# Reviewing a minibinder against a polyketide cyclase/dehydrase family protein

The target, an Actinomycetes protein of the polyketide cyclase/dehydrase and lipid transport family: MAHVDVSQEIGANQEDTWKVFSDLNSFEKWLTIHDKWYGEPPTDLTVGSTFTEQATIMGMSNKIDWVVEEFNAPSNMKISGKGLAGAQITFDLSVDPVSDTTSTASIVADFTGQMVVGAIGAAIERASDKECKASLEKLNELVS

The starting design, a 64-residue minibinder: LTKAEVRAGDAEIKRDYKERMANYRRLSKSSDPEVREYAQAMKPHLIKDNAERIAEWKAEIARQ

A model of the two together, with the target as the first chain:
Amino acid sequence: MAHVDVSQEIGANQEDTWKVFSDLNSFEKWLTIHDKWYGEPPTDLTVGSTFTEQATIMGMSNKIDWVVEEFNAPSNMKISGKGLAGAQITFDLSVDPVSDTTSTASIVADFTGQMVVGAIGAAIERASDKECKASLEKLNELVS
Amino acid sequence: LTKAEVRAGDAEIKRDYKERMANYRRLSKSSDPEVREYAQAMKPHLIKDNAERIAEWKAEIARQ
């Protein structure tokens, strides 16, 4: 198993941060693991929405068929899919209000599967922690 | 699909595999044993996934 839980203060309020954080078309501007979408991603997301992404972690590209599991605007979106070697992946993107001009953005990611154990799990966890921290820093630069 | 689109799809699959194999080779030489173990475990999956991408692309071309 690999688990990532990272947060960063953002120089924009909850609603303004959420608009970008939940916009699939924005991922190319801030999400460091994002390569591309297959086709046009949906713009009106609900539970059950699907979209297909190419994402790269540790130099290994993955074609991921995502499903929205939770969608609670302007607070969180949780998506799930499968990566390379059948790894199960979840991402929970959330925004908490702080002030009229600031918020906290968080990414909670889980990677499970028979291959995601021991040293392999530890390597995935360290790489994903770095990517998510870098991504939140870019999100802050984009919206602030 | 146009002839140009077929060539572009072929080239994309080749480029992606070349990049993944280059990254595999780099990770296999990492000073971090956990990174080396990750690379070795992923290698057969990269080979299999590439073969599957080629087959899926050929099937899509045949449907068009």

The binder lays two helices across the site. Its first faces polar target strand residues, including Lys36 and Ser61. Its second covers a hydrophobic patch formed by the target's Met58, Met60, Leu84, Met115 and Ile120, with Arg126 at the edge.

All structures and binding effects here are computed, not measured. Every mutation is in the binder, and each mutant is built from and compared with the best design so far, initially the starting design.

## Aspartate 49 to phenylalanine

Computed binding goes down. Asp49, in the binder's second helix, rests against target Leu84. A ring might seem a good partner for leucine, but the mutant has no reliable docked position, perhaps because phenylalanine is too bulky here.

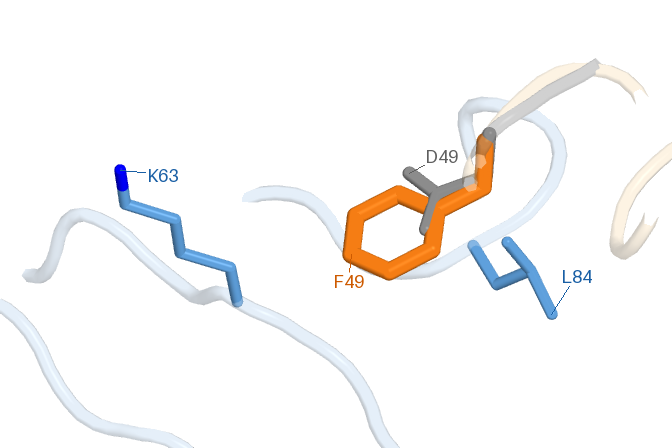
Aspartate 49 to phenylalanine, overlaid on the earlier pose, with the old side chain gray, the new one orange and target Lys63 and Leu84 blue. These views use one predicted model apiece and draw its polar contacts as dashes; only those that persist from model to model count as bonds in the text.

## Aspartate 16 to threonine, histidine 45 to glycine, leucine 46 to isoleucine

Together these send computed binding sharply up, making this the best design so far. In the first helix, Thr16 gives up aspartate's hydrogen bond to target Ser61. In the second, Gly45 loses histidine's packing against target Ala85 and Met115, while Ile46 keeps target Met60 but leaves Leu84.

Elsewhere, binder Glu19 now meets target Ser61, and binder Arg20 reaches target Tyr38 and Leu84, although the binder's Asn23 and Asp32 lose their links to target Gly59 and Arg126. Removing bulk may let the helices settle better, but no single mutation can take the credit.

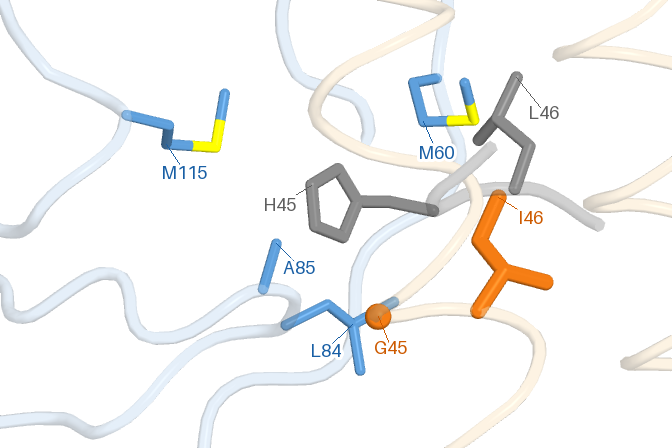
Histidine 45 to glycine and leucine 46 to isoleucine, beside target Met60, Leu84, Ala85 and Met115.

## Glutamate 19 to serine

This mutation lowers computed binding. Glu19, in the first helix, lies against target Ser61. Serine makes no lasting contact and is probably too short to bridge the gap.

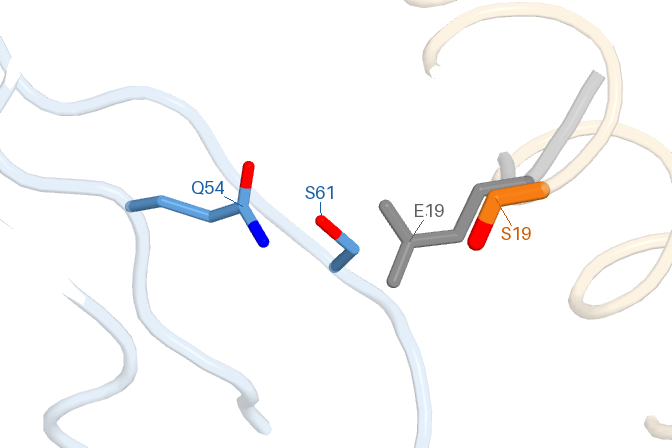
Glutamate 19 to serine, near target Gln54 and Ser61.

## Leucine 27 to methionine, glutamate 37 to aspartate, isoleucine 46 to phenylalanine

Computed binding falls steeply. The binder's Leu27 and Ile46 flank target Met60, and its Glu37 leans on target Ile120. Crowding at Met60 or lost reach at position 37 could be responsible, but the mutant's placement is too uncertain to tell.

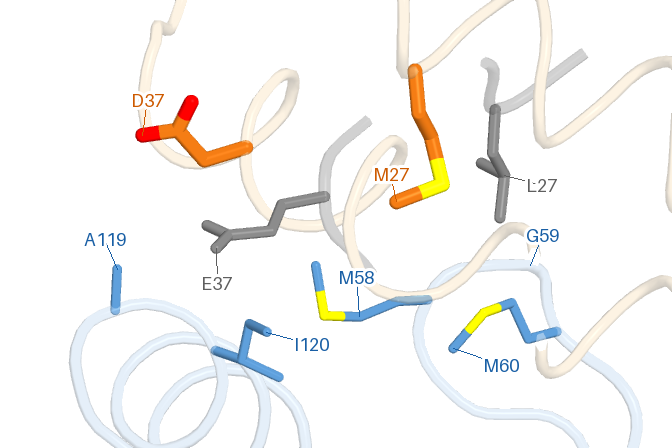
Leucine 27 to methionine and glutamate 37 to aspartate, with target Met58, Gly59, Met60, Ala119 and Ile120.

## Glutamate 19 to isoleucine

Isoleucine takes computed binding far down. The contact with target Ser61 gives way to an uncertain docking. Taken with the serine mutant, this suggests that the polar strand suits a long, flexible, polar side chain.

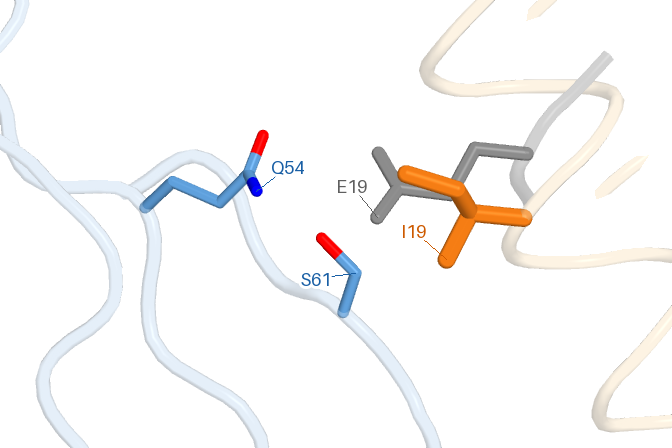
Glutamate 19 to isoleucine, near target Gln54 and Ser61.

## Arginine 20 to isoleucine, methionine 42 to isoleucine, arginine 53 to histidine

The mutant shows a large drop in computed binding and docks differently. Binder Arg20 hydrogen-bonds to target Tyr38 and the Ser61 backbone, which an isoleucine side chain cannot do, and Ile20 ends up against target Ala119. Binder position 42 keeps target Met60 but trades Leu84 and Met115 for Ile120, and position 53 loses its faint contacts. Losing the arginine's hydrogen bonds is a plausible cause, though it is not isolated.

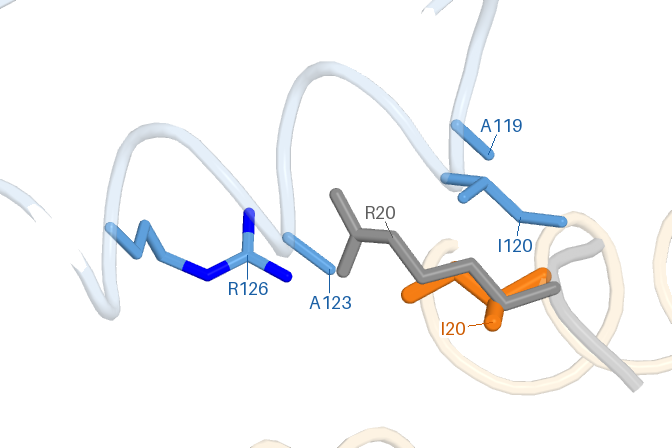
Arginine 20 to isoleucine, with the old binder overlaid on the new pose, near target Ala119, Ile120, Ala123 and Arg126.

## Glutamate 37 to isoleucine

Computed binding goes down heavily. Glu37, in the second helix, touches target Ile120, yet a hydrophobic replacement leaves no dependable pose. Glutamate may offer its carbon stem for packing while keeping its charge in water.

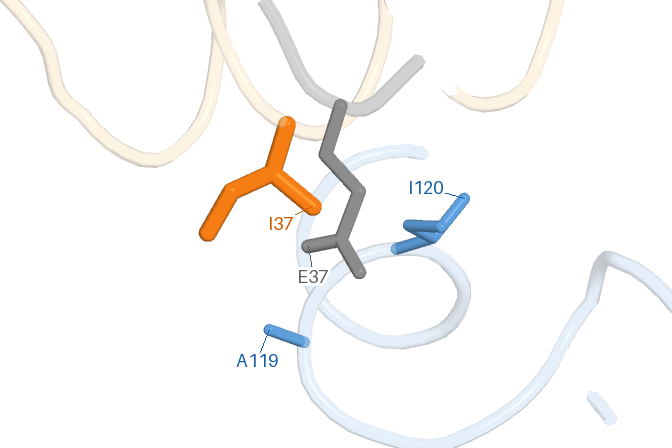
Glutamate 37 to isoleucine, beside target Ala119 and Ile120.

## Aspartate 49 to lysine

Reversing the charge drives computed binding far down. In the best design so far, Asp49 forms a salt bridge with target Lys63 as well as touching Leu84. Lysine would probably repel that partner, and the mutant finds no convincing position.

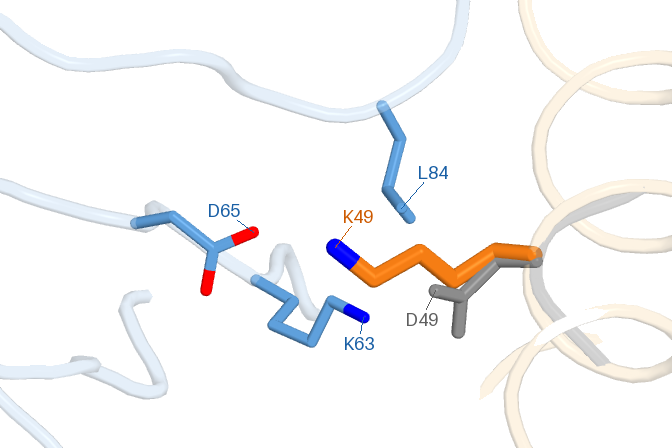
Aspartate 49 to lysine, overlaid on the earlier pose, near target Lys63, Asp65 and Leu84.

## Valine 35 to tyrosine

Computed binding goes up, and the mutant becomes the best design so far. Val35, early in the second helix, has no steady partner at this stage. Tyrosine reaches target Met58, and the favorable packing of an aromatic ring against methionine likely explains the gain.

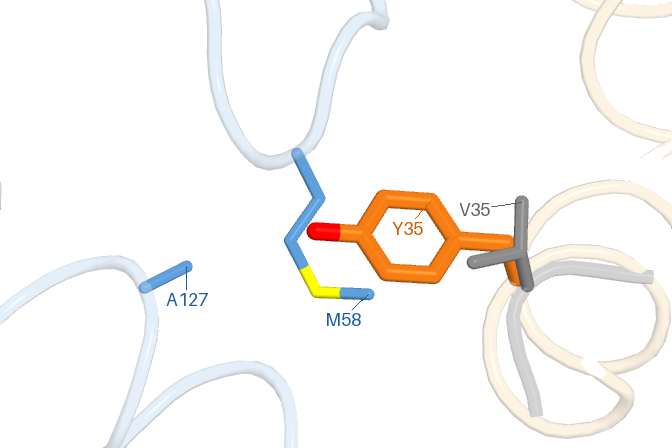
Valine 35 to tyrosine, with target Met58 and Ala127.

## Tyrosine 24 to aspartate

A large fall in computed binding follows, and the docking becomes unreliable. Tyr24, in the first helix, only grazes target Met60, so direct contact hardly explains it. The ring may support the binder's own fold, or a charge may be unwelcome beside the hydrophobic patch.

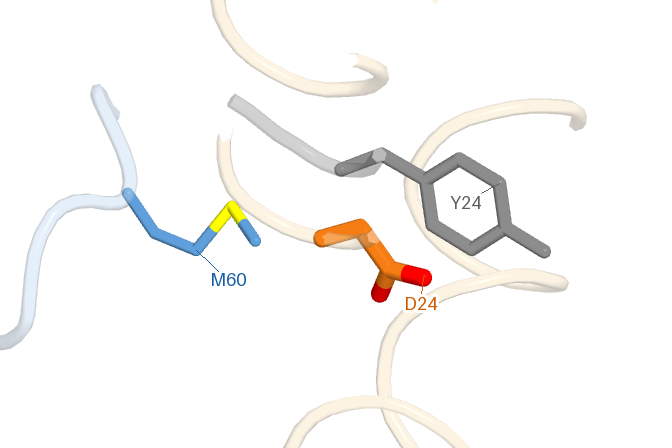
Tyrosine 24 to aspartate, beside target Met60.

## Leucine 27 to methionine, glutamate 34 to methionine, methionine 42 to tyrosine

This combination pulls computed binding sharply down, with no credible pose. Binder Leu27 touches target Met60, and binder Met42 fits among target Met60, Leu84 and Met115, where tyrosine may be too wide. Methionine at binder position 34 also cannot replace glutamate's salt bridge to target Arg126. These effects cannot be separated.

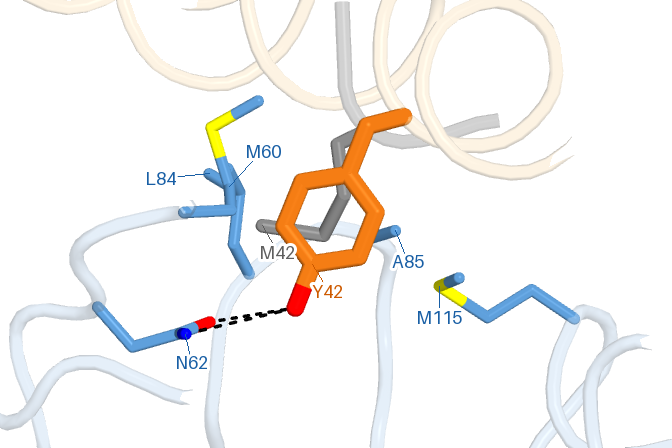
Methionine 42 to tyrosine, among target Met60, Asn62, Leu84, Ala85 and Met115.

## Threonine 16 to aspartate

Restoring the starting residue raises computed binding, and this is now the best design so far. Thr16 merely brushes target Tyr38, whereas Asp16 packs against it, hydrogen-bonds to it and forms a salt bridge with target Lys36. Binder Arg20 also exchanges its contact with target Leu84 for a hydrogen bond to Gln54. The earlier triple mutant therefore probably owed its gain to positions 45 and 46, singly or together.

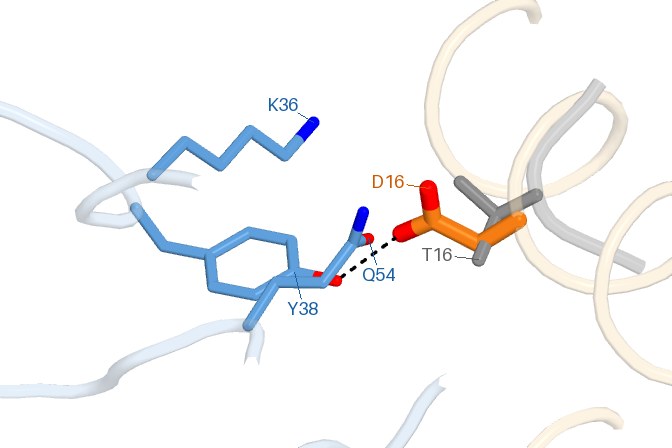
Threonine 16 to aspartate, with target Lys36, Tyr38 and Gln54.

## Tyrosine 35 to leucine, glycine 45 to valine, aspartate 49 to glutamate

Computed binding drops a long way. Binder Leu35 only skims target Met58, and binder Glu49 loses the salt bridge to target Lys63 despite keeping the charge. Binder Val45 adds packing with target Leu84, Ala85 and Met115, but binder Asp16 comes away from target Lys36 and Tyr38. Valine may wedge the helices out of place, though any of the mutations could contribute.

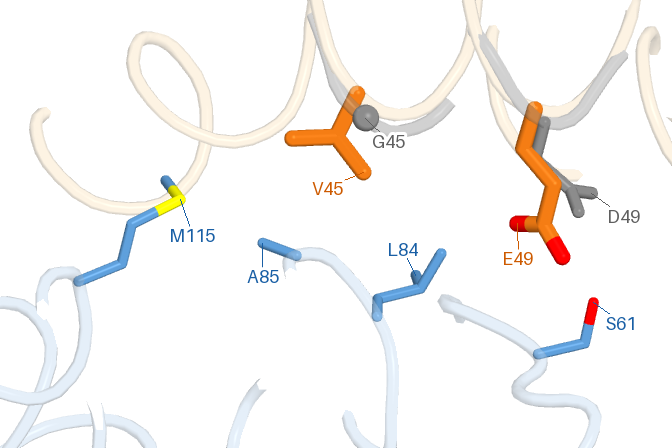
Glycine 45 to valine and aspartate 49 to glutamate, with the old binder overlaid on the new pose, near target Ser61, Leu84, Ala85 and Met115.

## Aspartate 16 to tyrosine

Here computed binding goes down substantially. Tyr16 leaves target Lys36 and Tyr38 for Asn62 and Lys63, hydrogen-bonding to the latter's backbone, while binder Arg20 loses its bonds to target Tyr38 and Gln54. The new contacts apparently cannot make up for the network around the small acid.

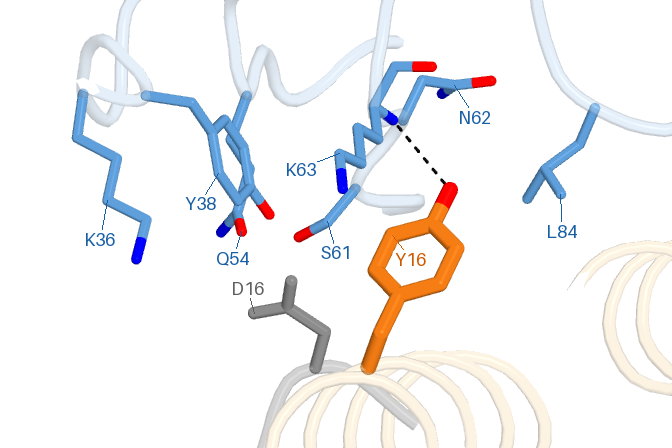
Aspartate 16 to tyrosine, with target Lys36, Tyr38, Gln54, Ser61, Asn62, Lys63 and Leu84.

## Tyrosine 38 to leucine

The loss in computed binding is large. The binder's own Tyr38, in the second helix, nests among target Ile57, Met58, Met60, Met115 and Ile120 and hydrogen-bonds to the Ile57 backbone. Leucine lacks both the broad ring and the hydroxyl, which probably explains why the mutant has no dependable placement.

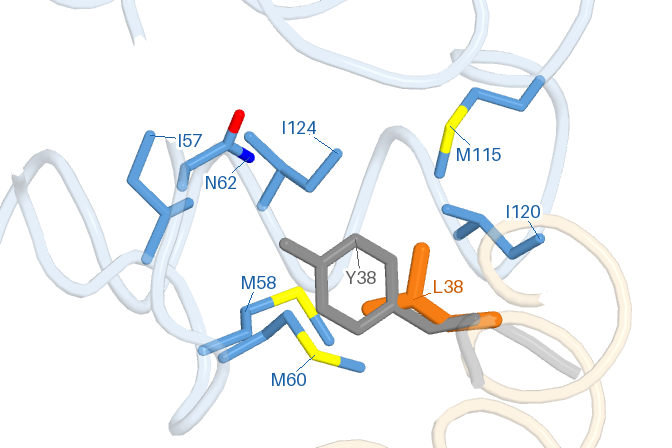
Tyrosine 38 to leucine, overlaid on the earlier pose, among target Ile57, Met58, Met60, Asn62, Met115, Ile120 and Ile124.

## Glutamate 19 to leucine, tyrosine 35 to methionine, aspartate 49 to leucine

Computed binding declines steeply, and the binder adopts another pose. Its Leu19 loses target Ser61, its Met35 moves from target Met58 to Lys130, and its Leu49 meets target Thr56 in place of Lys63 and Leu84. The replaced side chains may jointly help set the binder's orientation.

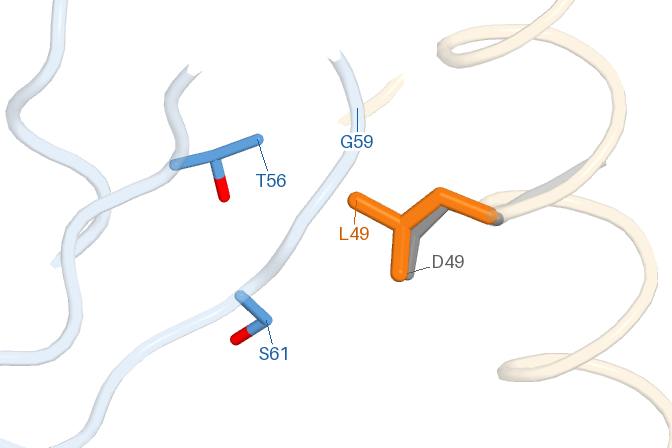
Aspartate 49 to leucine, with the old binder overlaid on the new pose, near target Thr56, Gly59 and Ser61.

## Leucine 27 to methionine, isoleucine 46 to leucine, aspartate 49 to proline

These mutations take computed binding far down and leave the docking unresolved. The first two alter the binder's packing around target Met60. Proline removes the salt bridge to target Lys63 and may distort the second helix, making it a likely but unproven culprit.

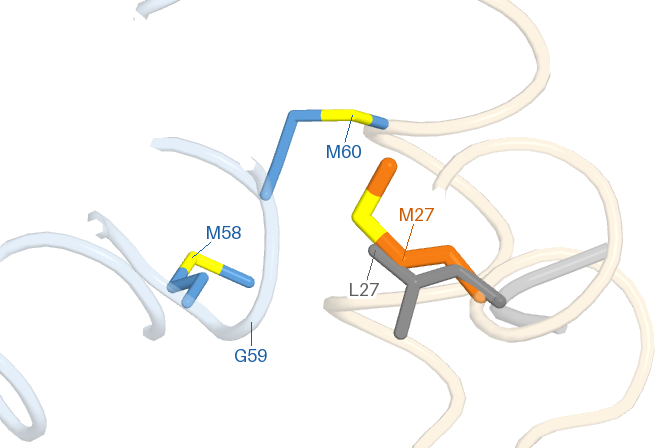
Leucine 27 to methionine, overlaid on the earlier pose, beside target Met58, Gly59 and Met60.

## Leucine 27 to phenylalanine, glutamate 37 to alanine, aspartate 49 to tyrosine

Computed binding goes down markedly, with no trustworthy pose. The mutant puts rings where smaller side chains meet target Met60 and Leu84, removes the acid paired with target Lys63 and shortens the reach toward target Ile120. Each could contribute.

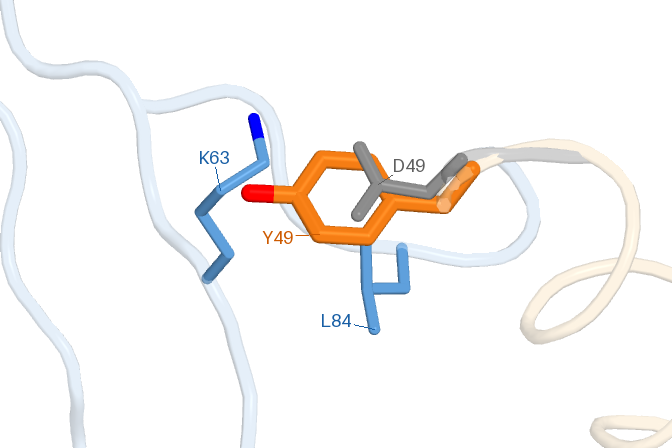
Aspartate 49 to tyrosine, overlaid on the earlier pose, near target Lys63 and Leu84.

## Asparagine 23 to glutamate

The mutation cuts computed binding sharply. Glu23, in the first helix, retains asparagine's contacts with target Met60 and the Ser61 backbone, and adds a hydrogen bond to the Ser61 side chain. However, binder Glu12 and Asp16 lose their salt bridges to target Lys36, and binder Arg20 loses its bond to target Tyr38. The longer side chain seems to buy a local contact by shifting the helix.

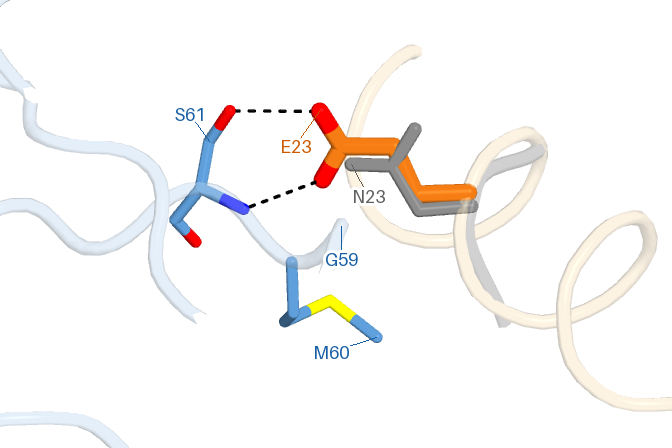
Asparagine 23 to glutamate, beside target Gly59, Met60 and Ser61.

## The resulting design

The best design overall carries valine 35 to tyrosine, histidine 45 to glycine and leucine 46 to isoleucine. Its computed binding is far above the starting design's, and its interface is predicted with confidence.

Its sequence: LTKAEVRAGDAEIKRDYKERMANYRRLSKSSDPEYREYAQAMKPGIIKDNAERIAEWKAEIARQ

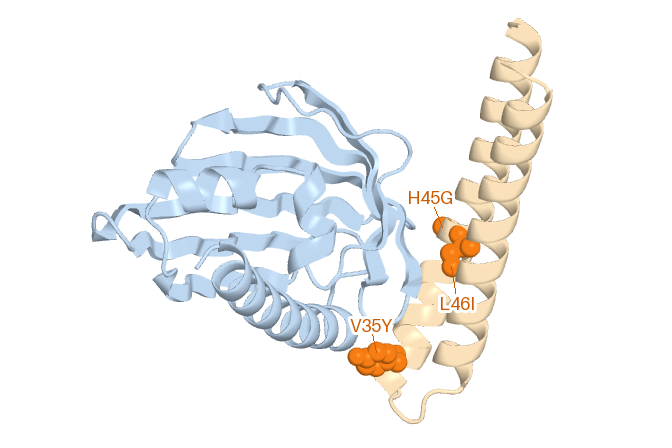
The final complex, with the target pale blue, the binder pale orange and the side chains that differ from the start as orange spheres.

## What this target wants

On the hydrophobic patch, the predictions favor tyrosine at binder position 38 in the pocket by target Ile57, and another at 35 against target Met58. The binder's Leu27, Met42 and Ile46 surround target Met60, with Gly45 leaving room near Leu84, although these positions were changed only in combinations. Binder Tyr24 appears worth keeping despite its slight contact.

Around the patch, the predictions favor precisely sized polar residues: Asp16 for target Lys36 and Tyr38, Asp49 for target Lys63, Glu19 and Asn23 along target Ser61, and Glu37 against target Ile120. Binder Arg20 and Glu34 add hydrogen bonds and a salt bridge respectively, though neither was tested alone.

The computed results argue against replacing the acids at binder positions 16, 19, 37 and 49 with hydrophobic or aromatic residues, placing a positive charge opposite target Lys63, or gaining a local contact at the expense of the network around target Lys36 and Tyr38.